Editing a minibinder against a bacterial hydrogenase maturation protease

Target, hydrogenase maturation protease: MKLSHFPVSLSRHSITNMKRTLIVGFGNLDRTDDGVAFHVVNAFRRRLGLAALDQNSTGLDDLGKSVDSVFISQLVPEMIDLLDGYDRIIFVDAHVDPALDELYCVAVSTEEAGLTFTHHMSPATLLAFYKAIHGRNLEGHLVSILGHNFDFNHNLSKETQSLVEPAVDRILSLNGYKVKTNDPAT

Starting binder: MSENAIFIASLIAYLVFQLVSRSKDKGGDGNSKEIKLIIKLIKKYSKKLKRLLKEEDEEERER

Computed backbone of the complex, before any changes:
Amino acid sequence: MKLSHFPVSLSRHSITNMKRTLIVGFGNLDRTDDGVAFHVVNAFRRRLGLAALDQNSTGLDDLGKSVDSVFISQLVPEMIDLLDGYDRIIFVDAHVDPALDELYCVAVSTEEAGLTFTHHMSPATLLAFYKAIHGRNLEGHLVSILGHNFDFNHNLSKETQSLVEPAVDRILSLNGYKVKTNDPAT
Amino acid sequence: MSENAIFIASLIAYLVFQLVSRSKDKGGDGNSKEIKLIIKLIKKYSKKLKRLLKEEDEEERER
Repeated sequence: MKLSHFPVSLSRHSITNMKRTLIVGFGNLDRTDDGVAFHVVNAFRRRLGLAALDQNSTGLDDLGKSVDSVFISQLVPEMIDLLDGYDRIIFVDAHVDPALDELYCVAVSTEEAGLTFTHHMSPATLLAFYKAIHGRNLEGHLVSILGHNFDFNHNLSKETQSLVEPAVDRILSLNGYKVKTNDPAT
Repeated sequence: MSENAIFIASLIAYLVFQLVSRSKDKGGDGNSKEIKLIIKLIKKYSKKLKRLLKEEDEEERER
């Protein structure tokens, strides 16, 4: 199946390429698979010909593209005004729930946002605060990747590493980039 | 009080909690810039909440 069916001959995606998107990877880079989002962000950046982030870089100094990408240790309320520059937010993290898909993708709903006074803010809570401050619903997606090992290590487990490129494919699809239909044949 | 006012008040409360928590965790002057930013946000969102509550009171009184 082709991604574009329109009669106009465009060399790239023809559907809704006007949305500014921010990809926010978060997690602990020093805890094996809890750092998977760093690897996903860098794989995404590599596919777009962008410089990879090193372990001391967030990407917050490299904004202004139609799709921006950053990696941070955790979601923080300081981000609320940053989000106002975008039409879509794609959150990337690790999860540990074996009942969920290994590559778990869900739209973020602000209607079930909890109010907690912990160190951890959820994507839903962040977007709920955004809505209250800026007065609009911001399209949000969560791409959550099953982690298998959380020891002190920068390298991913083989299992979780195998999910990095599929996660990038899903992120590209969410942004309206083409999805190849013949991948298994090649 | 509107749902938006409740969420903004909750955000302010969360920022105050974060201010206290981050001040104790660092224990020094290494995150002074971070603390100043949180204080700035508390002031900004408090002003927005005050304006929102004033507007809601005026709308209710004029009905």

All structures and binding outcomes here are predictions, with no experimental measurements behind them.

Problem: If the starting binder, the first parent, acquires Glu34Ala, which way does binding move?

Solution: Downward, by prediction, so the parent stays. The binder's Glu34, on helix 2, sits near the like-charged target Glu78, while alanine makes no steady contact. Removing a repulsion ought to help, so the contacts do not explain this.

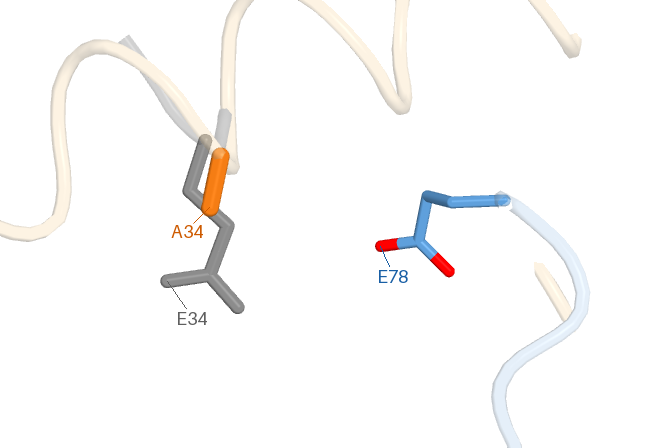
Glu34Ala, with the old side chain gray, the new one orange and target Glu78 blue. Throughout, dashed lines are the polar contacts of just the one model drawn; the text goes by what most predictions agree on, which may be fewer bonds.

Problem: How would you characterise the binding outcome of Ile8Leu + Tyr14Asp?

Solution: Predicted binding is greatly impaired, and both edits are dropped. On the parent's helix 1, Ile8 touches target Ala132 and Ile133, and Tyr14 lies against target Pro77 and Met121. The new design cannot be placed reliably. Aspartate may be too short to replace the ring, but neither edit is tested alone.

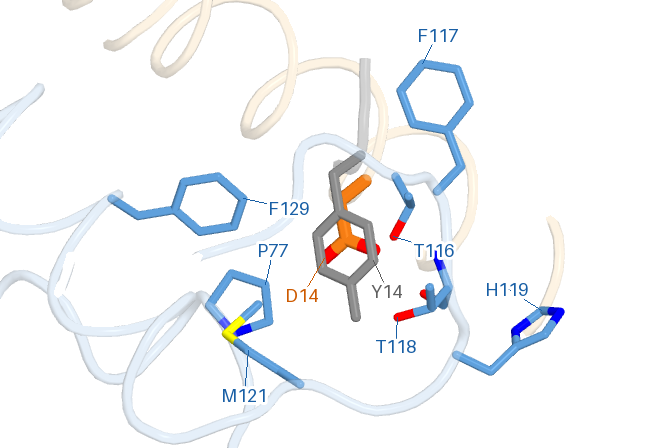
Tyr14Asp among target residues including Pro77, Phe117 and Met121.

Problem: Compared with the parent, does Leu11Glu + Ala13Arg + Tyr45Phe improve binding?

Solution: No, modelled binding declines sharply, with no dependable pose, and the parent stays. Its Leu11 meets target Ile80, Phe129 and Ile133, its Tyr45 hydrogen-bonds to target Asp81, and its Ala13 has no steady partner. Placing a charge among hydrophobic groups or losing the tyrosine hydroxyl could each be costly.

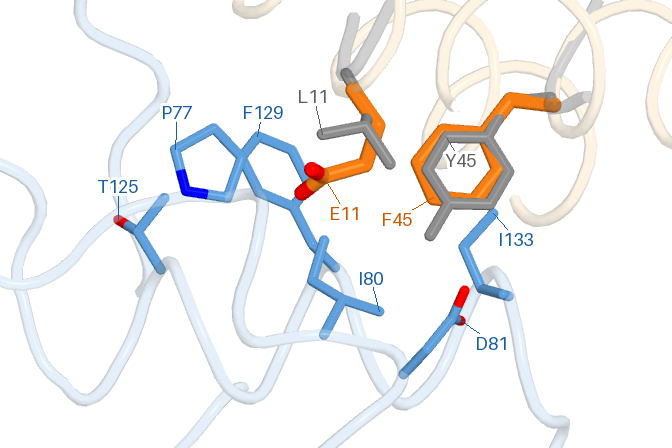
Leu11Glu and Tyr45Phe, laid onto the parent's pose, near target Ile80, Asp81, Phe129 and Ile133.

Problem: What is the binding verdict on Glu34Lys + Tyr45Asn?

Solution: Unfavorable: predicted binding is much weaker, and the pair is discarded. Lysine could in principle attract target Glu78, but asparagine probably cannot span target Asp81 and Ile133 as tyrosine does. Without a trustworthy pose, this remains conjecture.

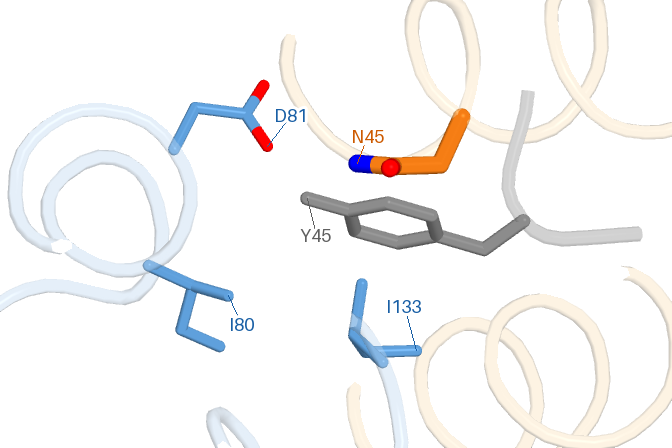
Tyr45Asn beside target Ile80, Asp81 and Ile133.

Problem: Does Phe17Met + Leu41Val weaken or strengthen binding?

Solution: It greatly weakens computed binding and is not kept. The parent's Phe17 has no steady contact, whereas its Leu41 rests against target Glu78. Valine is shorter and less suited to a helix, making it the likelier cause, though the edits are not separated and the new pose is uncertain.

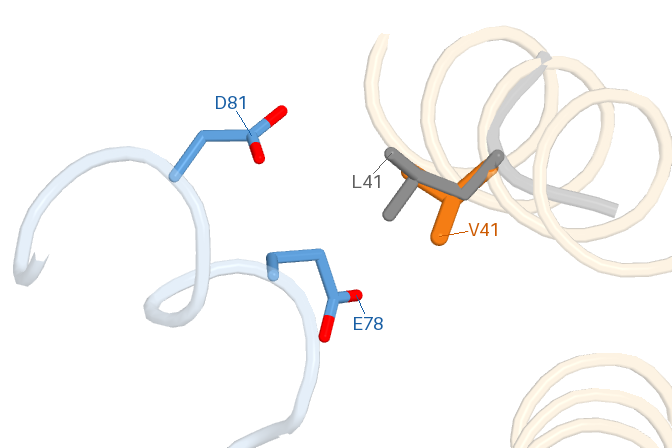
Leu41Val beside target Glu78 and Asp81.

Problem: Is Glu3Arg worth keeping for binding purposes?

Solution: Not especially; predicted binding barely changes, so the parent stays. Glutamate has no steady partner, while arginine hydrogen-bonds to the backbone of target Thr110. Binder Leu11 also gains contact with target Pro77, without evident benefit.

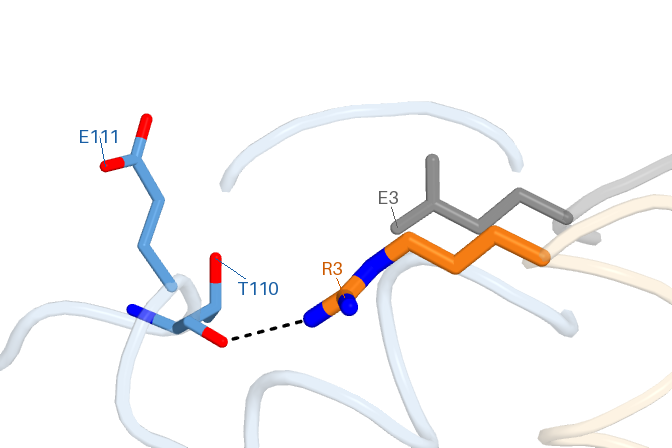
Glu3Arg near target Thr110 and Glu111.

Problem: Suppose the parent acquires Ser10Ala + Ile38Leu + Tyr45Leu. Where does binding go?

Solution: It is expected to fall, and the edits are dropped. In the parent, Ser10 touches target Leu115 and Ile38 only grazes target Glu78. The new contacts are unresolved, but leucine cannot reproduce tyrosine's hydrogen bond to target Asp81, which may contribute.

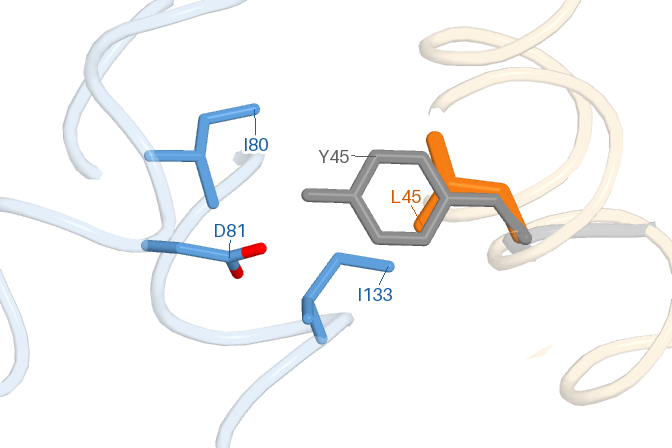
Tyr45Leu, laid onto the parent's pose, with target Ile80, Asp81 and Ile133.

Problem: How is the binding outcome of Lys48Ile best described?

Solution: Modelled binding is impaired, so lysine stays. It lies against target Ile133 and hydrogen-bonds to that residue's backbone. Isoleucine's side chain cannot donate such a bond, a plausible cause, although this design has no reliable pose.

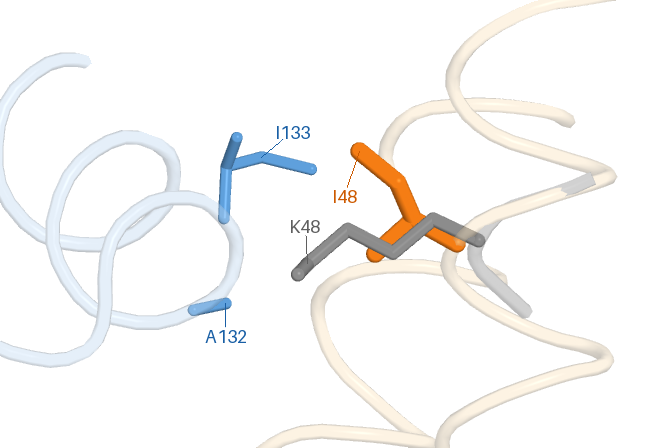
Lys48Ile near target Ala132 and Ile133.

Problem: Does the Phe7Leu + Gln18Arg design bind better than the parent?

Solution: Yes, predicted binding improves greatly, and it becomes the parent. Binder Phe7 touches target Leu115 and Ala128; leucine keeps the former and reaches target Phe129 and Ala132. Binder Gln18 only brushes target His119, while arginine lies along target Val76, Pro77 and Glu78, taking over the salt bridge to Glu78 from binder Arg22. Better hydrophobic fit and a better-placed charge may both contribute.

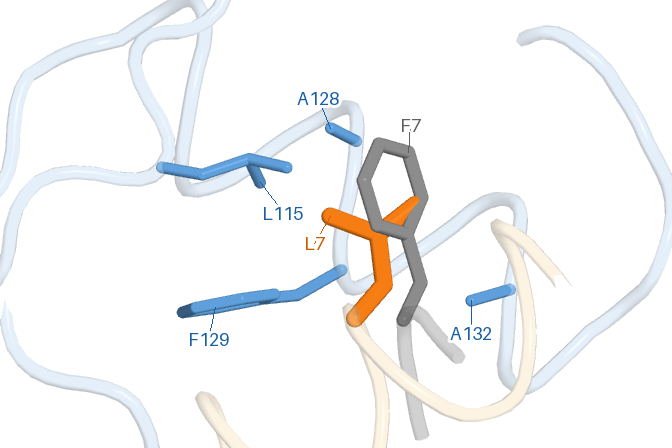
Phe7Leu among target Leu115, Ala128, Phe129 and Ala132.

Problem: What is the verdict on Glu3Arg in this new parent?

Solution: Favorable: computed binding is stronger, and the edit is carried forward. Where glutamate makes no steady contact, arginine now hydrogen-bonds to the backbones of both target Thr110 and Glu111. The second bond may explain why a previously neutral edit helps here.

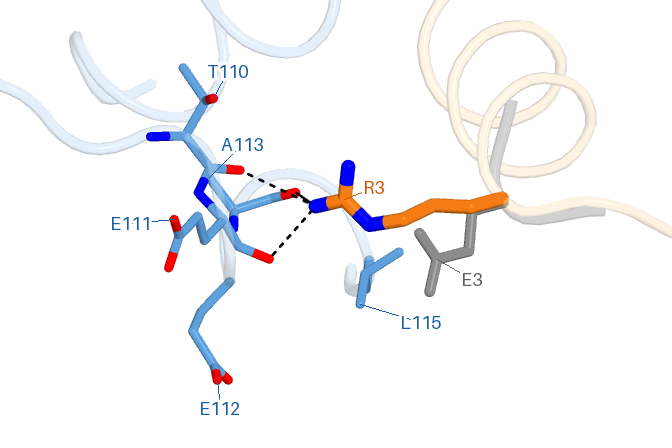
Glu3Arg with target residues including Thr110, Glu111 and Ala113.

Problem: Does Phe17Val weaken or strengthen binding?

Solution: Neither; the prediction is steady, and phenylalanine stays. In this parent the ring touches target Phe117 and His119. Valine keeps only the former, and binder Tyr14 loses its packing against target Thr118, suggesting that the lost contacts matter little.

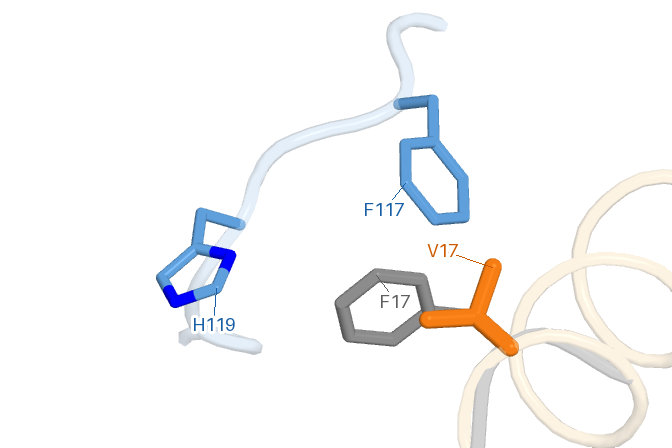
Phe17Val beside target Phe117 and His119.

Problem: Would Arg3Ser + Leu7Phe be worth adopting?

Solution: No, predicted binding declines steeply. Serine loses arginine's backbone bonds to target Thr110 and Glu111. Phenylalanine retains target Leu115 and Phe129 but trades target Gly114 and Ala132 for Ala128. Both the lost bonds and the bulkier ring may hurt.

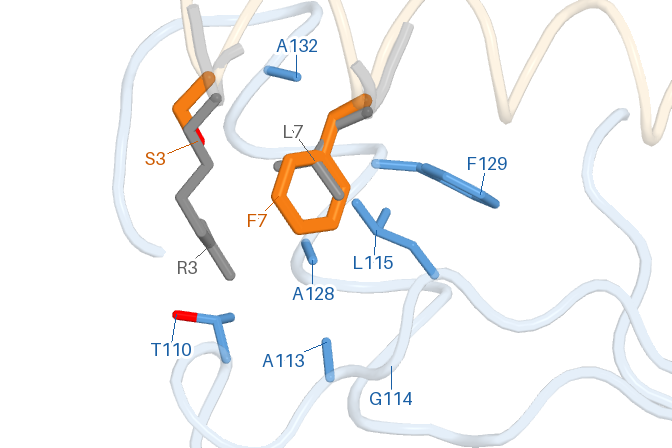
Arg3Ser and Leu7Phe with target residues including Thr110, Leu115 and Phe129.

Problem: If the parent takes on Ser10Leu + Leu11Ala + Leu37Tyr, which way does binding move?

Solution: Upward, by prediction, and this design becomes the parent. Binder Ser10 touches only target Phe129, while leucine adds target Leu115, Thr116 and Phe117. Binder Ala11 keeps target Phe129 but gives up target Pro77 and Ile133. Binder Tyr37 rests on target Glu78, which leucine hardly reaches in the parent. Wider hydrophobic coverage may outweigh the losses, but no single edit can be credited.

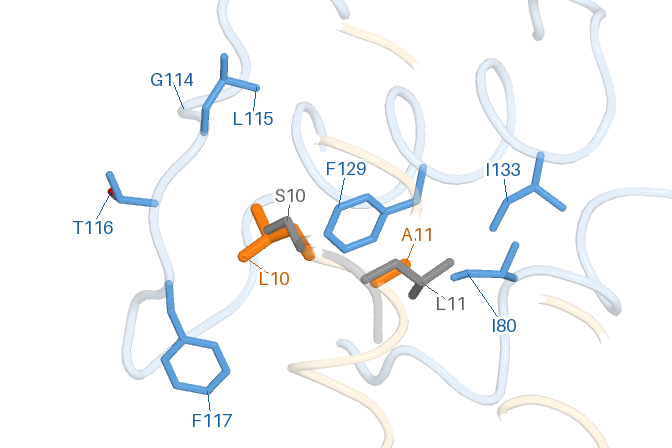
Ser10Leu and Leu11Ala with target residues including Leu115, Phe117 and Phe129.

Problem: How would you characterise the outcome of Tyr14Glu + Glu60Ala?

Solution: Modelled binding is essentially unchanged, and the parent stays. Like tyrosine, glutamate touches target Pro77, Phe117, Met121 and Phe129 and bonds to the backbone of target Thr118, though a second hydrogen bond to that residue is lost. Its extra length over aspartate may help it fit. Binder position 60 makes no steady contact either way.

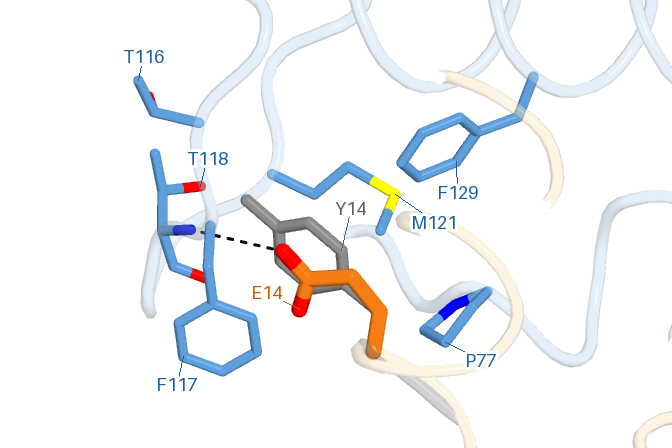
Tyr14Glu among target residues including Pro77, Thr118 and Met121.

Problem: Relative to the parent, does Phe17Val + Gly28Ser + Leu52Gln improve binding?

Solution: No, predicted binding is on a par, and the edits are not kept. Valine preserves the contact with target Phe117. Binder positions 28, in the loop, and 52, on helix 2, have no steady target contact before or after, which probably explains their tolerance.

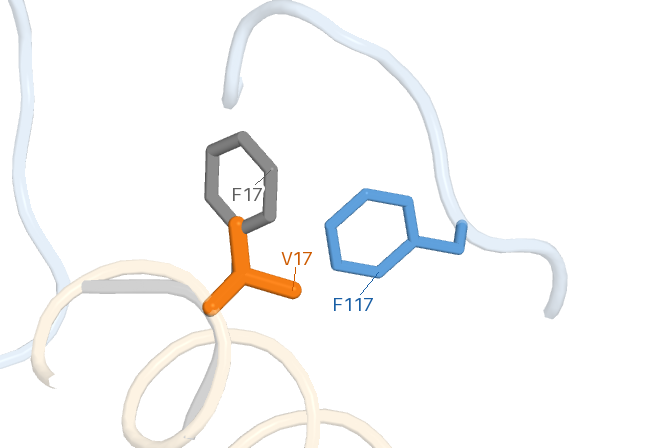
Phe17Val against target Phe117.

The best design carries Glu3Arg + Phe7Leu + Ser10Leu + Leu11Ala + Gln18Arg + Leu37Tyr and is predicted to bind far better than the start: MSRNAILIALAIAYLVFRLVSRSKDKGGDGNSKEIKYIIKLIKKYSKKLKRLLKEEDEEERER

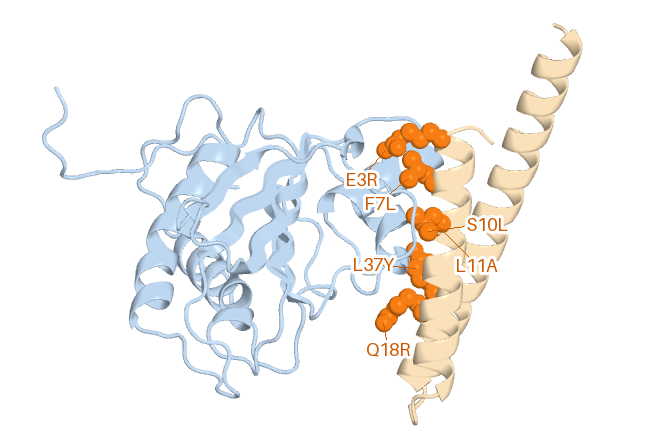
The final complex, with the target pale blue, the binder pale orange and side chains that differ from the start as orange spheres.

The predictions favor a binder whose helix 1 covers the target's hydrophobic Leu115, Phe117, Phe129 and Ala132, using leucines at positions 7 and 10 alongside alanine at 11. They also favor arginine at 3, reaching the target backbone, and at 18, pairing with target Glu78, though only Arg3 is tested alone. Binder position 14 accepts tyrosine or glutamate, and 17 accepts phenylalanine or valine.

On helix 2, they favor keeping Glu34, with Tyr37 and Leu41 against target Glu78, Tyr45 and the unedited Lys44 bonding to target Asp81, and Lys48 bonding to the backbone of target Ile133. They argue against binder Ala34 and Ile48 and, from combined edits only, against Glu11, Asp14, Val41, a return to Phe7 and replacing Tyr45.